Researcher: The target is an ABM domain-containing protein from Chloroflexota: MISLHVYFNPKSGHEKSLENGISEKWITAMAKQKGFLKAVLLKKFEDSSLIKAGGKTPENVFEVISYWNSEEERLAWVAKPIHDQVFNPLIEISEEVSFTLQNVKHVWKF

The starting antibody Fv, numbered sequentially along each chain, is: VH: QVQLKQSGPGLVQPSQSLSITCTVSGFSLRNATIHWVRQSPGKGLEWLGVINQNGSTYYNTPFTSRLSINKDNSKSQVFFKMNSLQSNDTAIYYCARRQPLQQGHFDYWGQGTLVTVSA VL: DILLTQSPVILSVSPGERVSFSCRASQSISFALHWYQQRTNGSPRLLIKYAQNLESGIPSRFSGSGSGTDFTLSINSVESEDIADYYCQQYSGNPLTFGAGTKLELK

Modeller: Every structure and binding effect discussed here is computed, not measured.

Researcher: The first step combines heavy L101F, heavy Q102N and light Y50L. Heavy L101 sits against target L4, V6, F87 and F99, heavy Q102 grazes target D84 and N88, and light Y50 rests on target A79.

Modeller: Predicted binding is greatly reduced, with no reliable placement of the antibody. Phenylalanine may crowd the leucine's hydrophobic site, though the other changes could be responsible.

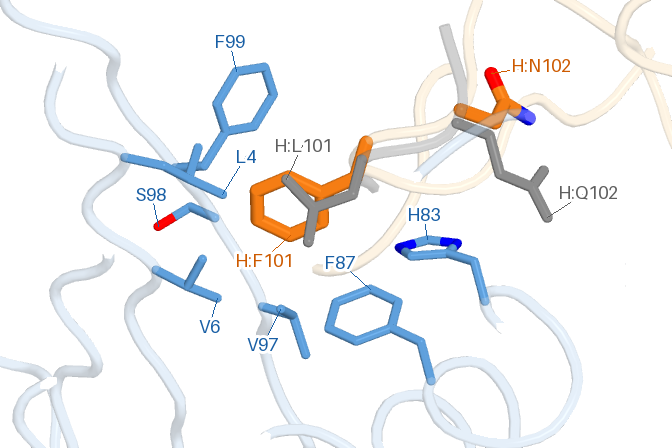
Heavy L101F and Q102N near target V6, F87 and F99, with old side chains gray, new ones orange and target residues blue. Here and below, any dashes link polar atoms that lie close in one sampled model; the discussion ignores those that don't recur across predictions.

Researcher: What about heavy Q103R with light Y50F? The glutamine, in CDR-H3, leans on target L75, and the tyrosine, in CDR-L2, on target A79.

Modeller: The modelled interaction gets much weaker, and the pose is uncertain. Adding a charge or removing the hydroxyl could each matter.

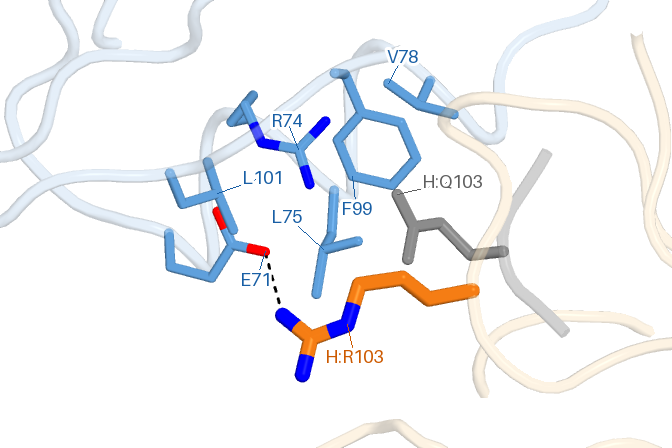
Heavy Q103R with target E71, R74 and L75.

Researcher: In CDR-H1, take heavy S28Y and N31L. The serine brushes target E95. The asparagine contacts target I91 and E96 and hydrogen-bonds to the backbone from S94 to V97.

Modeller: Predicted affinity is far lower, without a dependable pose. Leucine's side chain cannot hydrogen-bond to that exposed backbone, a plausible cause, although the bulky tyrosine may contribute.

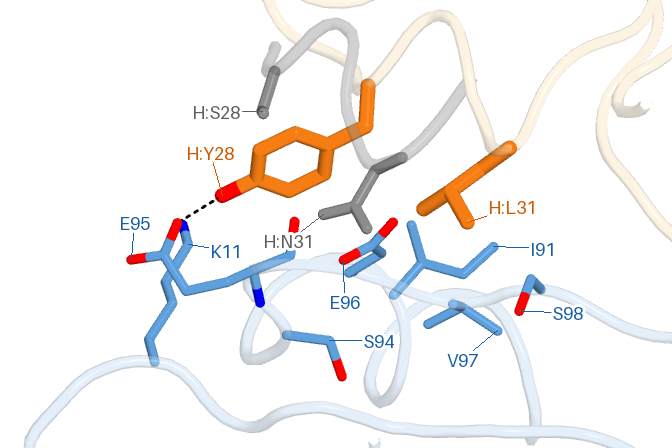
Heavy N31L and S28Y beside target I91 and S94 to V97.

Researcher: Suppose heavy Q103R, at target L75, comes with heavy I34V and light N94V, where neither old residue steadily touches the target.

Modeller: That is a poorer predicted binder. The arginine keeps L75 and forms a salt bridge with target E71, while the valines stay off the interface. These contacts don't explain the decline.

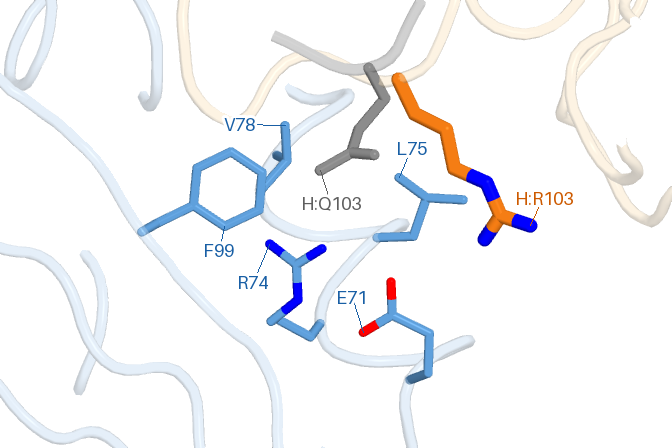
Heavy Q103R among target E71, R74 and L75.

Researcher: Next are heavy N31P, heavy L101Y and light Y91Q. The asparagine bonds to the target's backbone, the leucine meets the cluster around target F87, and the tyrosine has no lasting contact.

Modeller: Predicted binding falls sharply, and no pose is trustworthy. Proline lacks the asparagine's amide, and tyrosine brings bulk and a hydroxyl to a greasy site, so either might disrupt docking.

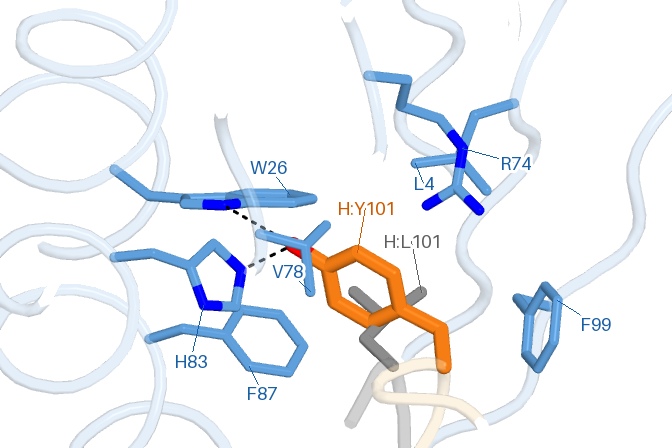
Heavy L101Y with target L4, W26, F87 and F99.

Researcher: How do heavy Q53E, heavy P100T and light Y50M fare? The old residues respectively skim target V97, lie against target I91 and V97, and touch target A79.

Modeller: The modelled interaction is much weaker, with the orientation unresolved. Possible costs include a negative charge near an acidic target strand, a polar group on a hydrophobic patch, and the missing tyrosine.

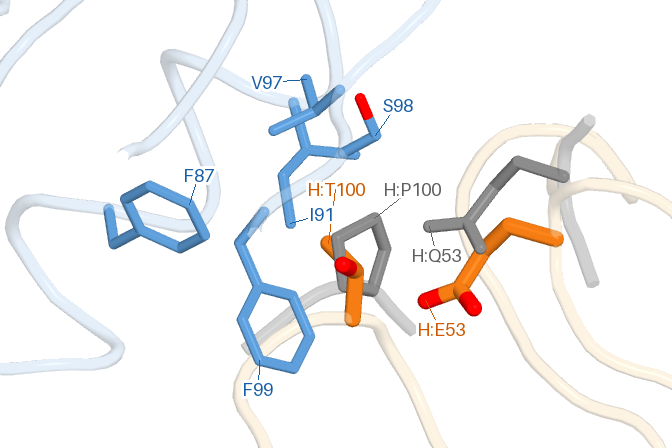
Heavy P100T and Q53E near target I91, V97 and F99.

Researcher: Consider light Y50F and N53L. The tyrosine touches target A79, while the asparagine hydrogen-bonds to A79's backbone and rests against target P81.

Modeller: This is a far poorer predicted binder, again lacking a convincing pose. Both changes remove hydrogen-bonding groups, which suggests that this helix end needs polar partners.

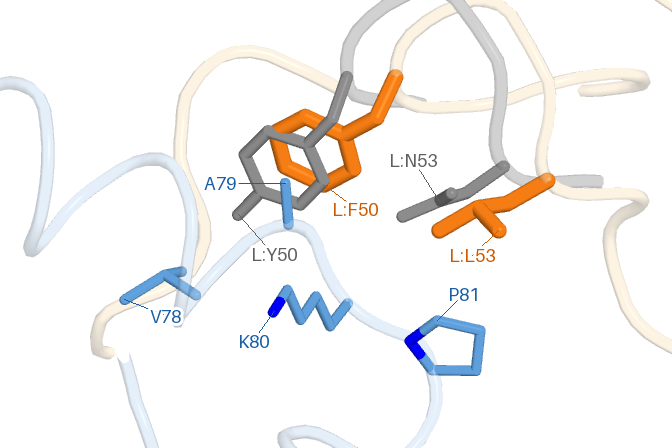
Light N53L and Y50F beside target V78 to P81.

Researcher: Then heavy R30P, heavy Q99D and light Y91G? The arginine lies along target E96, the glutamine meets target I91, and the tyrosine makes no stable contact.

Modeller: Predicted affinity drops steeply, and the complex cannot be placed reliably. Aspartate probably suits I91 poorly, and proline or glycine could reshape the loops.

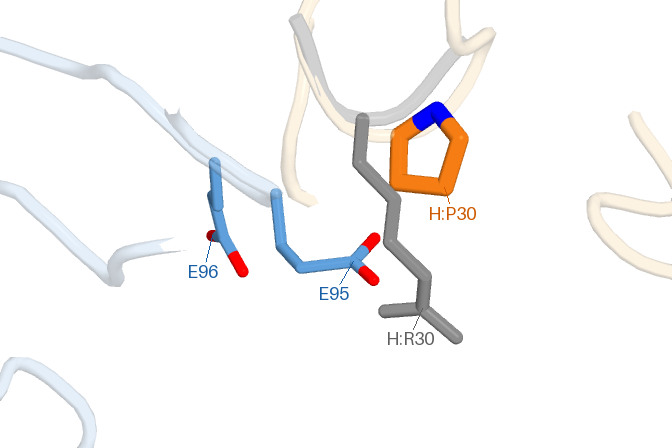
Heavy R30P near target E95 and E96, with the variant laid onto the earlier design's pose.

Researcher: Take heavy P100A and L101T together. The proline covers target I91 and V97, and the leucine reaches target L4, V6, F87 and F99.

Modeller: Predicted binding is reduced, and the pose is doubtful. Both replacements are smaller, so they probably leave this hydrophobic surface poorly filled.

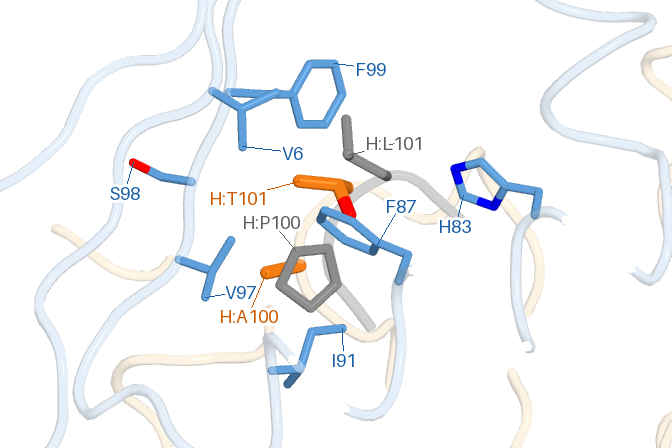
Heavy L101T and P100A with target V6, F87, I91, V97 and F99.

Researcher: In CDR-L1, what do light S30K and A32H do? Neither old side chain consistently reaches the target.

Modeller: Predicted binding is improved, and this becomes the template. The lysine forms a salt bridge with target E72, while the histidine and neighbouring light F31 both settle against target L75. Longer side chains seem to bring this helix within reach, though neither change is isolated.

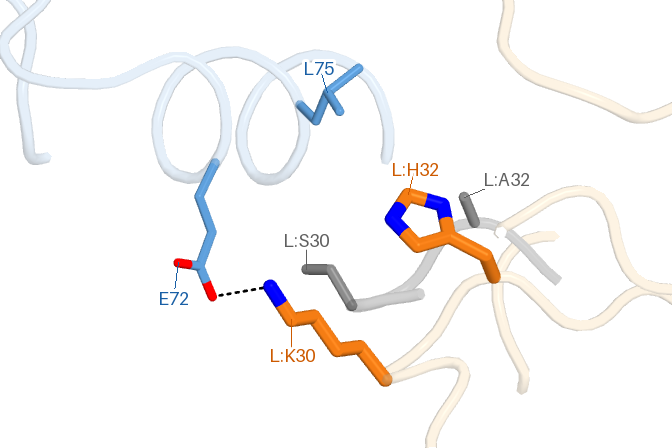
Light S30K and A32H with target E72 and L75.

Researcher: On that template come heavy Q99I, P100I and Q103R. The old residues touch target I91, V97 and L75, respectively.

Modeller: The modelled interaction gets weaker. Heavy I100 spreads across target F87, I91 and V97 to F99, and the arginine pairs with target E71. However, heavy I99 only grazes target N88, light H32 leaves L75, and heavy Q53 loses a bond to target V97's backbone. Those losses may outweigh the gains.

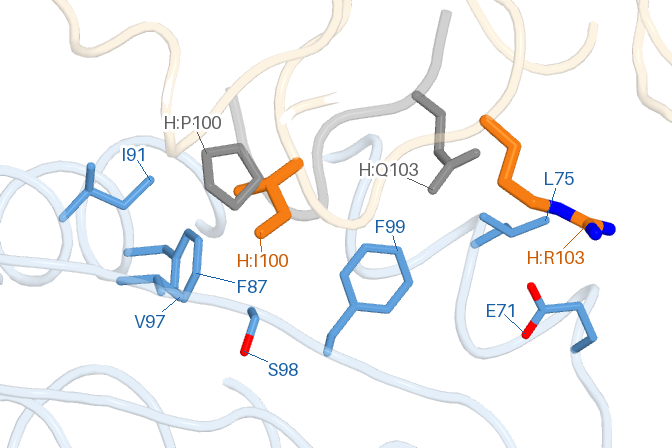
Heavy P100I and Q103R with target E71, L75, F87, I91 and F99.

Researcher: And heavy T33N, N52T and Q103R? Of the old residues, only the glutamine has a steady contact, with target L75.

Modeller: Predicted affinity is lower. Heavy N33 and T52 make no lasting contact. The arginine keeps L75 and bridges to target E71 but approaches target R74, where repulsion may offset the attraction. Heavy Q99 also slips off target I91.

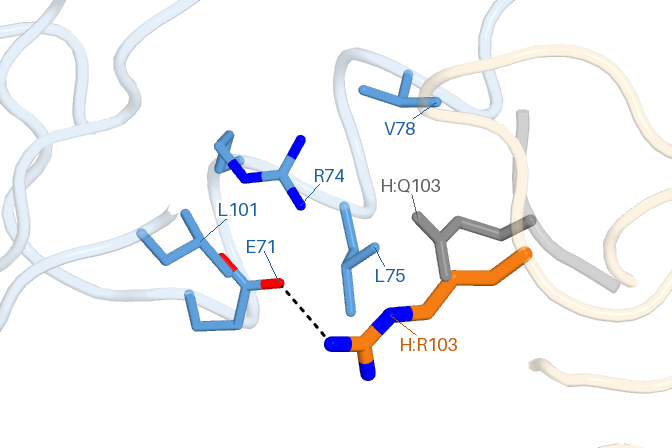
Heavy Q103R alongside target E71, R74 and L75.

Researcher: Now heavy A32Y, heavy P100I and light Y91D. The proline rests on target V97, and the other residues have no regular target partner.

Modeller: This is a much better predicted binder and the new template. Heavy Y32 lies against target I91, and heavy I100 spans target V97 and F99. Heavy Q99 gains target F87 and a hydrogen bond to N88, while heavy L101's backbone bonds to target R74. Some contacts go, including heavy R30's with target E96. Fuller hydrophobic coverage is a likely reason, but light D91, though off the interface, could help indirectly.

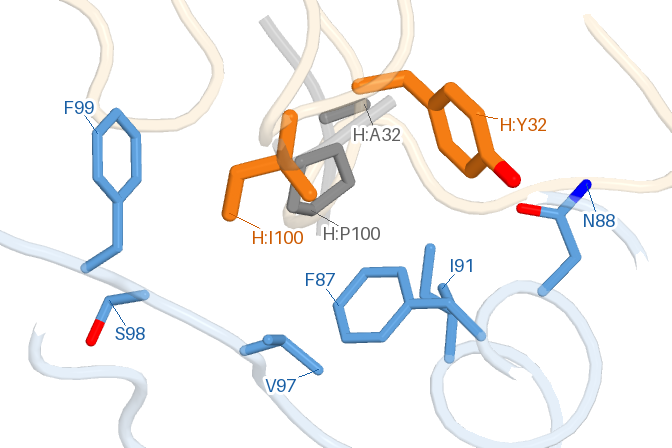
Heavy P100I and A32Y with target F87, I91, V97 and F99.

Researcher: What follows from heavy Q99N, Q103R and H105N? Heavy Q99 touches target F87 and I91 and bonds to N88, heavy Q103 meets target L75, and the histidine has no steady partner.

Modeller: Predicted binding is reduced. Heavy N99 loses its hold, perhaps being too short, and heavy N105 adds no contact. The arginine trades L75 for a salt bridge with target E71, and light H32 stops nestling against target E72 and L75.

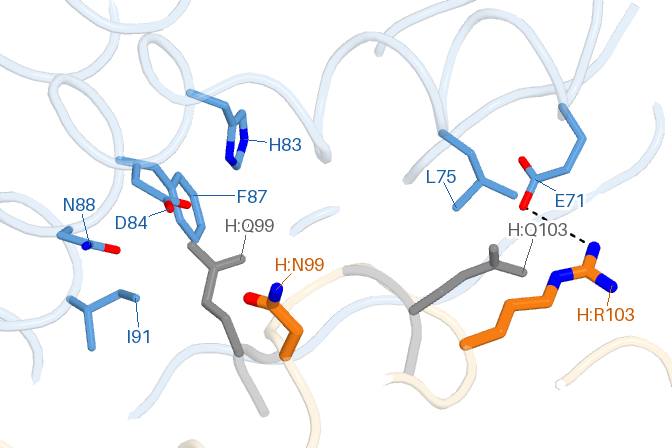
Heavy Q99N and Q103R with target E71, L75, F87, N88 and I91.

Researcher: Take heavy R30K, light F31I and light K49R. The arginine skims target E95 and V97, the phenylalanine brushes target E72, and the framework lysine salt-bridges target D84.

Modeller: The modelled interaction weakens. Heavy K30 and light I31 remain peripheral. Light R49 keeps D84 and bonds to target A79's backbone, but light N53 loses its own bond there. Light Y50 also loses a bond to E72, and light H32 leaves target L75. The larger arginine may displace its neighbours.

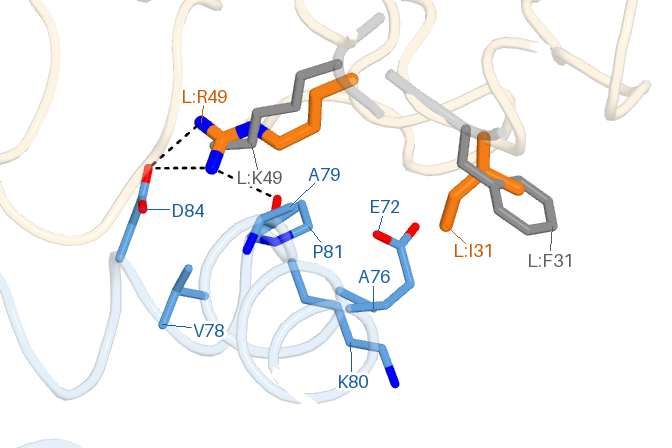
Light K49R and F31I with target E72, A76, A79 and D84.

Researcher: How about heavy I100V, heavy Q102E and light H32L? The isoleucine covers target V97 and F99, the glutamine hydrogen-bonds to target D84 and V78's backbone, and the histidine bonds to target E72 and touches L75.

Modeller: Predicted affinity goes down. The valine keeps its patch and adds target F87, but the glutamate faces D84 with a like charge, and the leucine loses contact. The lost hydrogen bonds and the repulsion are the likelier causes.

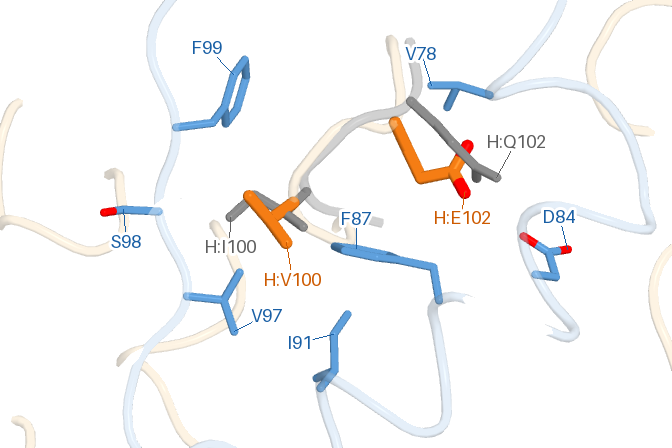
Heavy I100V and Q102E with target V78, D84, F87, V97 and F99.

Researcher: Consider heavy Y32K and I100L. The tyrosine lies on target I91, and the isoleucine on target V97 and F99.

Modeller: Predicted binding is greatly reduced. The leucine holds that patch and reaches target F87, but the lysine hardly meets I91, and heavy Q99 loses target F87, N88 and I91. The aromatic ring may have supported this corner, though the leucine could also shift the loop.

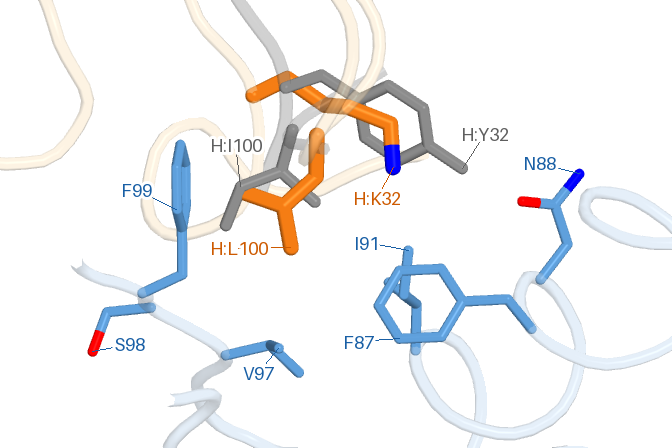
Heavy I100L and Y32K with target F87, N88, I91, V97 and F99.

Researcher: What about heavy I100V with light Y50R and N53M? The isoleucine touches target V97 and F99. The tyrosine now bonds to target E72's side chain and backbone and covers L75, A76 and A79. The asparagine bonds to A79's backbone and touches target P81.

Modeller: It is a poorer predicted binder. The arginine salt-bridges E72 and keeps the helix contacts, but not the backbone bond. The methionine touches A76 and A79 without bonding, the valine swaps V97 for target F87, and heavy Q99 leaves target F87 and I91. The salt bridge apparently cannot repay these losses.

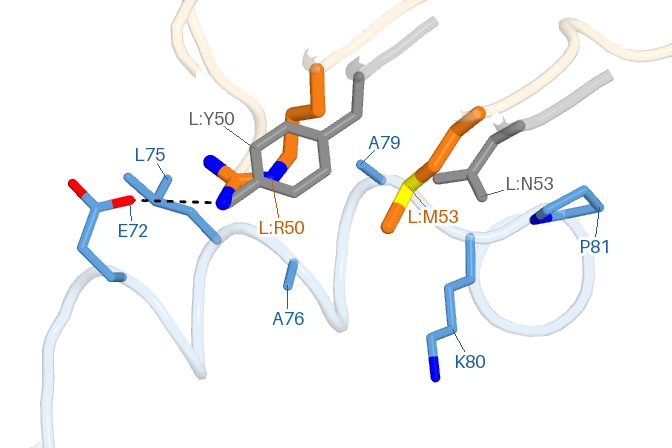
Light Y50R and N53M with target E72, L75, A76, A79 and P81.

Researcher: Which design is best overall?

Modeller: The template carrying heavy A32Y and P100I with light S30K, A32H and Y91D. Its predicted binding is far stronger than the start's, and its modelled interface is confident: VH: QVQLKQSGPGLVQPSQSLSITCTVSGFSLRNYTIHWVRQSPGKGLEWLGVINQNGSTYYNTPFTSRLSINKDNSKSQVFFKMNSLQSNDTAIYYCARRQILQQGHFDYWGQGTLVTVSA VL: DILLTQSPVILSVSPGERVSFSCRASQSIKFHLHWYQQRTNGSPRLLIKYAQNLESGIPSRFSGSGSGTDFTLSINSVESEDIADYYCQQDSGNPLTFGAGTKLELK

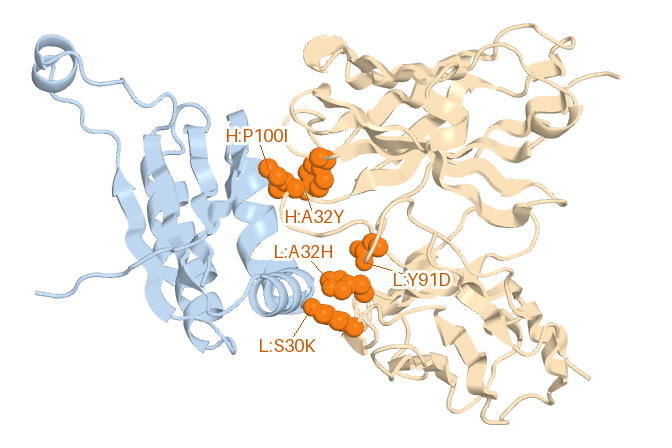
The whole final complex, target pale blue and binder pale orange, with side chains that differ from the start as orange spheres.

Researcher: What does this target want from a binder?

Modeller: The predictions favor hydrophobic coverage of target V6, F87, I91, V97 and F99, supplied by tyrosine at heavy 32, isoleucine at heavy 100 and leucine at heavy 101. Around that, they favor neutral amides: heavy N31 for V97's backbone, heavy Q99 for target N88, heavy Q102 for target V78 and D84, and light N53 for target A79's backbone. The helix bearing target E72 and L75 suits light K30, H32 and Y50, with heavy Q103 against L75, while light K49 pairs with D84.

They disfavor aromatic or small residues at heavy 101, an acid facing D84, and replacing light Y50 or those amides. Arginine at heavy 103 appears only in poorer predicted binders, even when it forms a salt bridge. Since the changes always come in groups, each single-position preference remains an inference.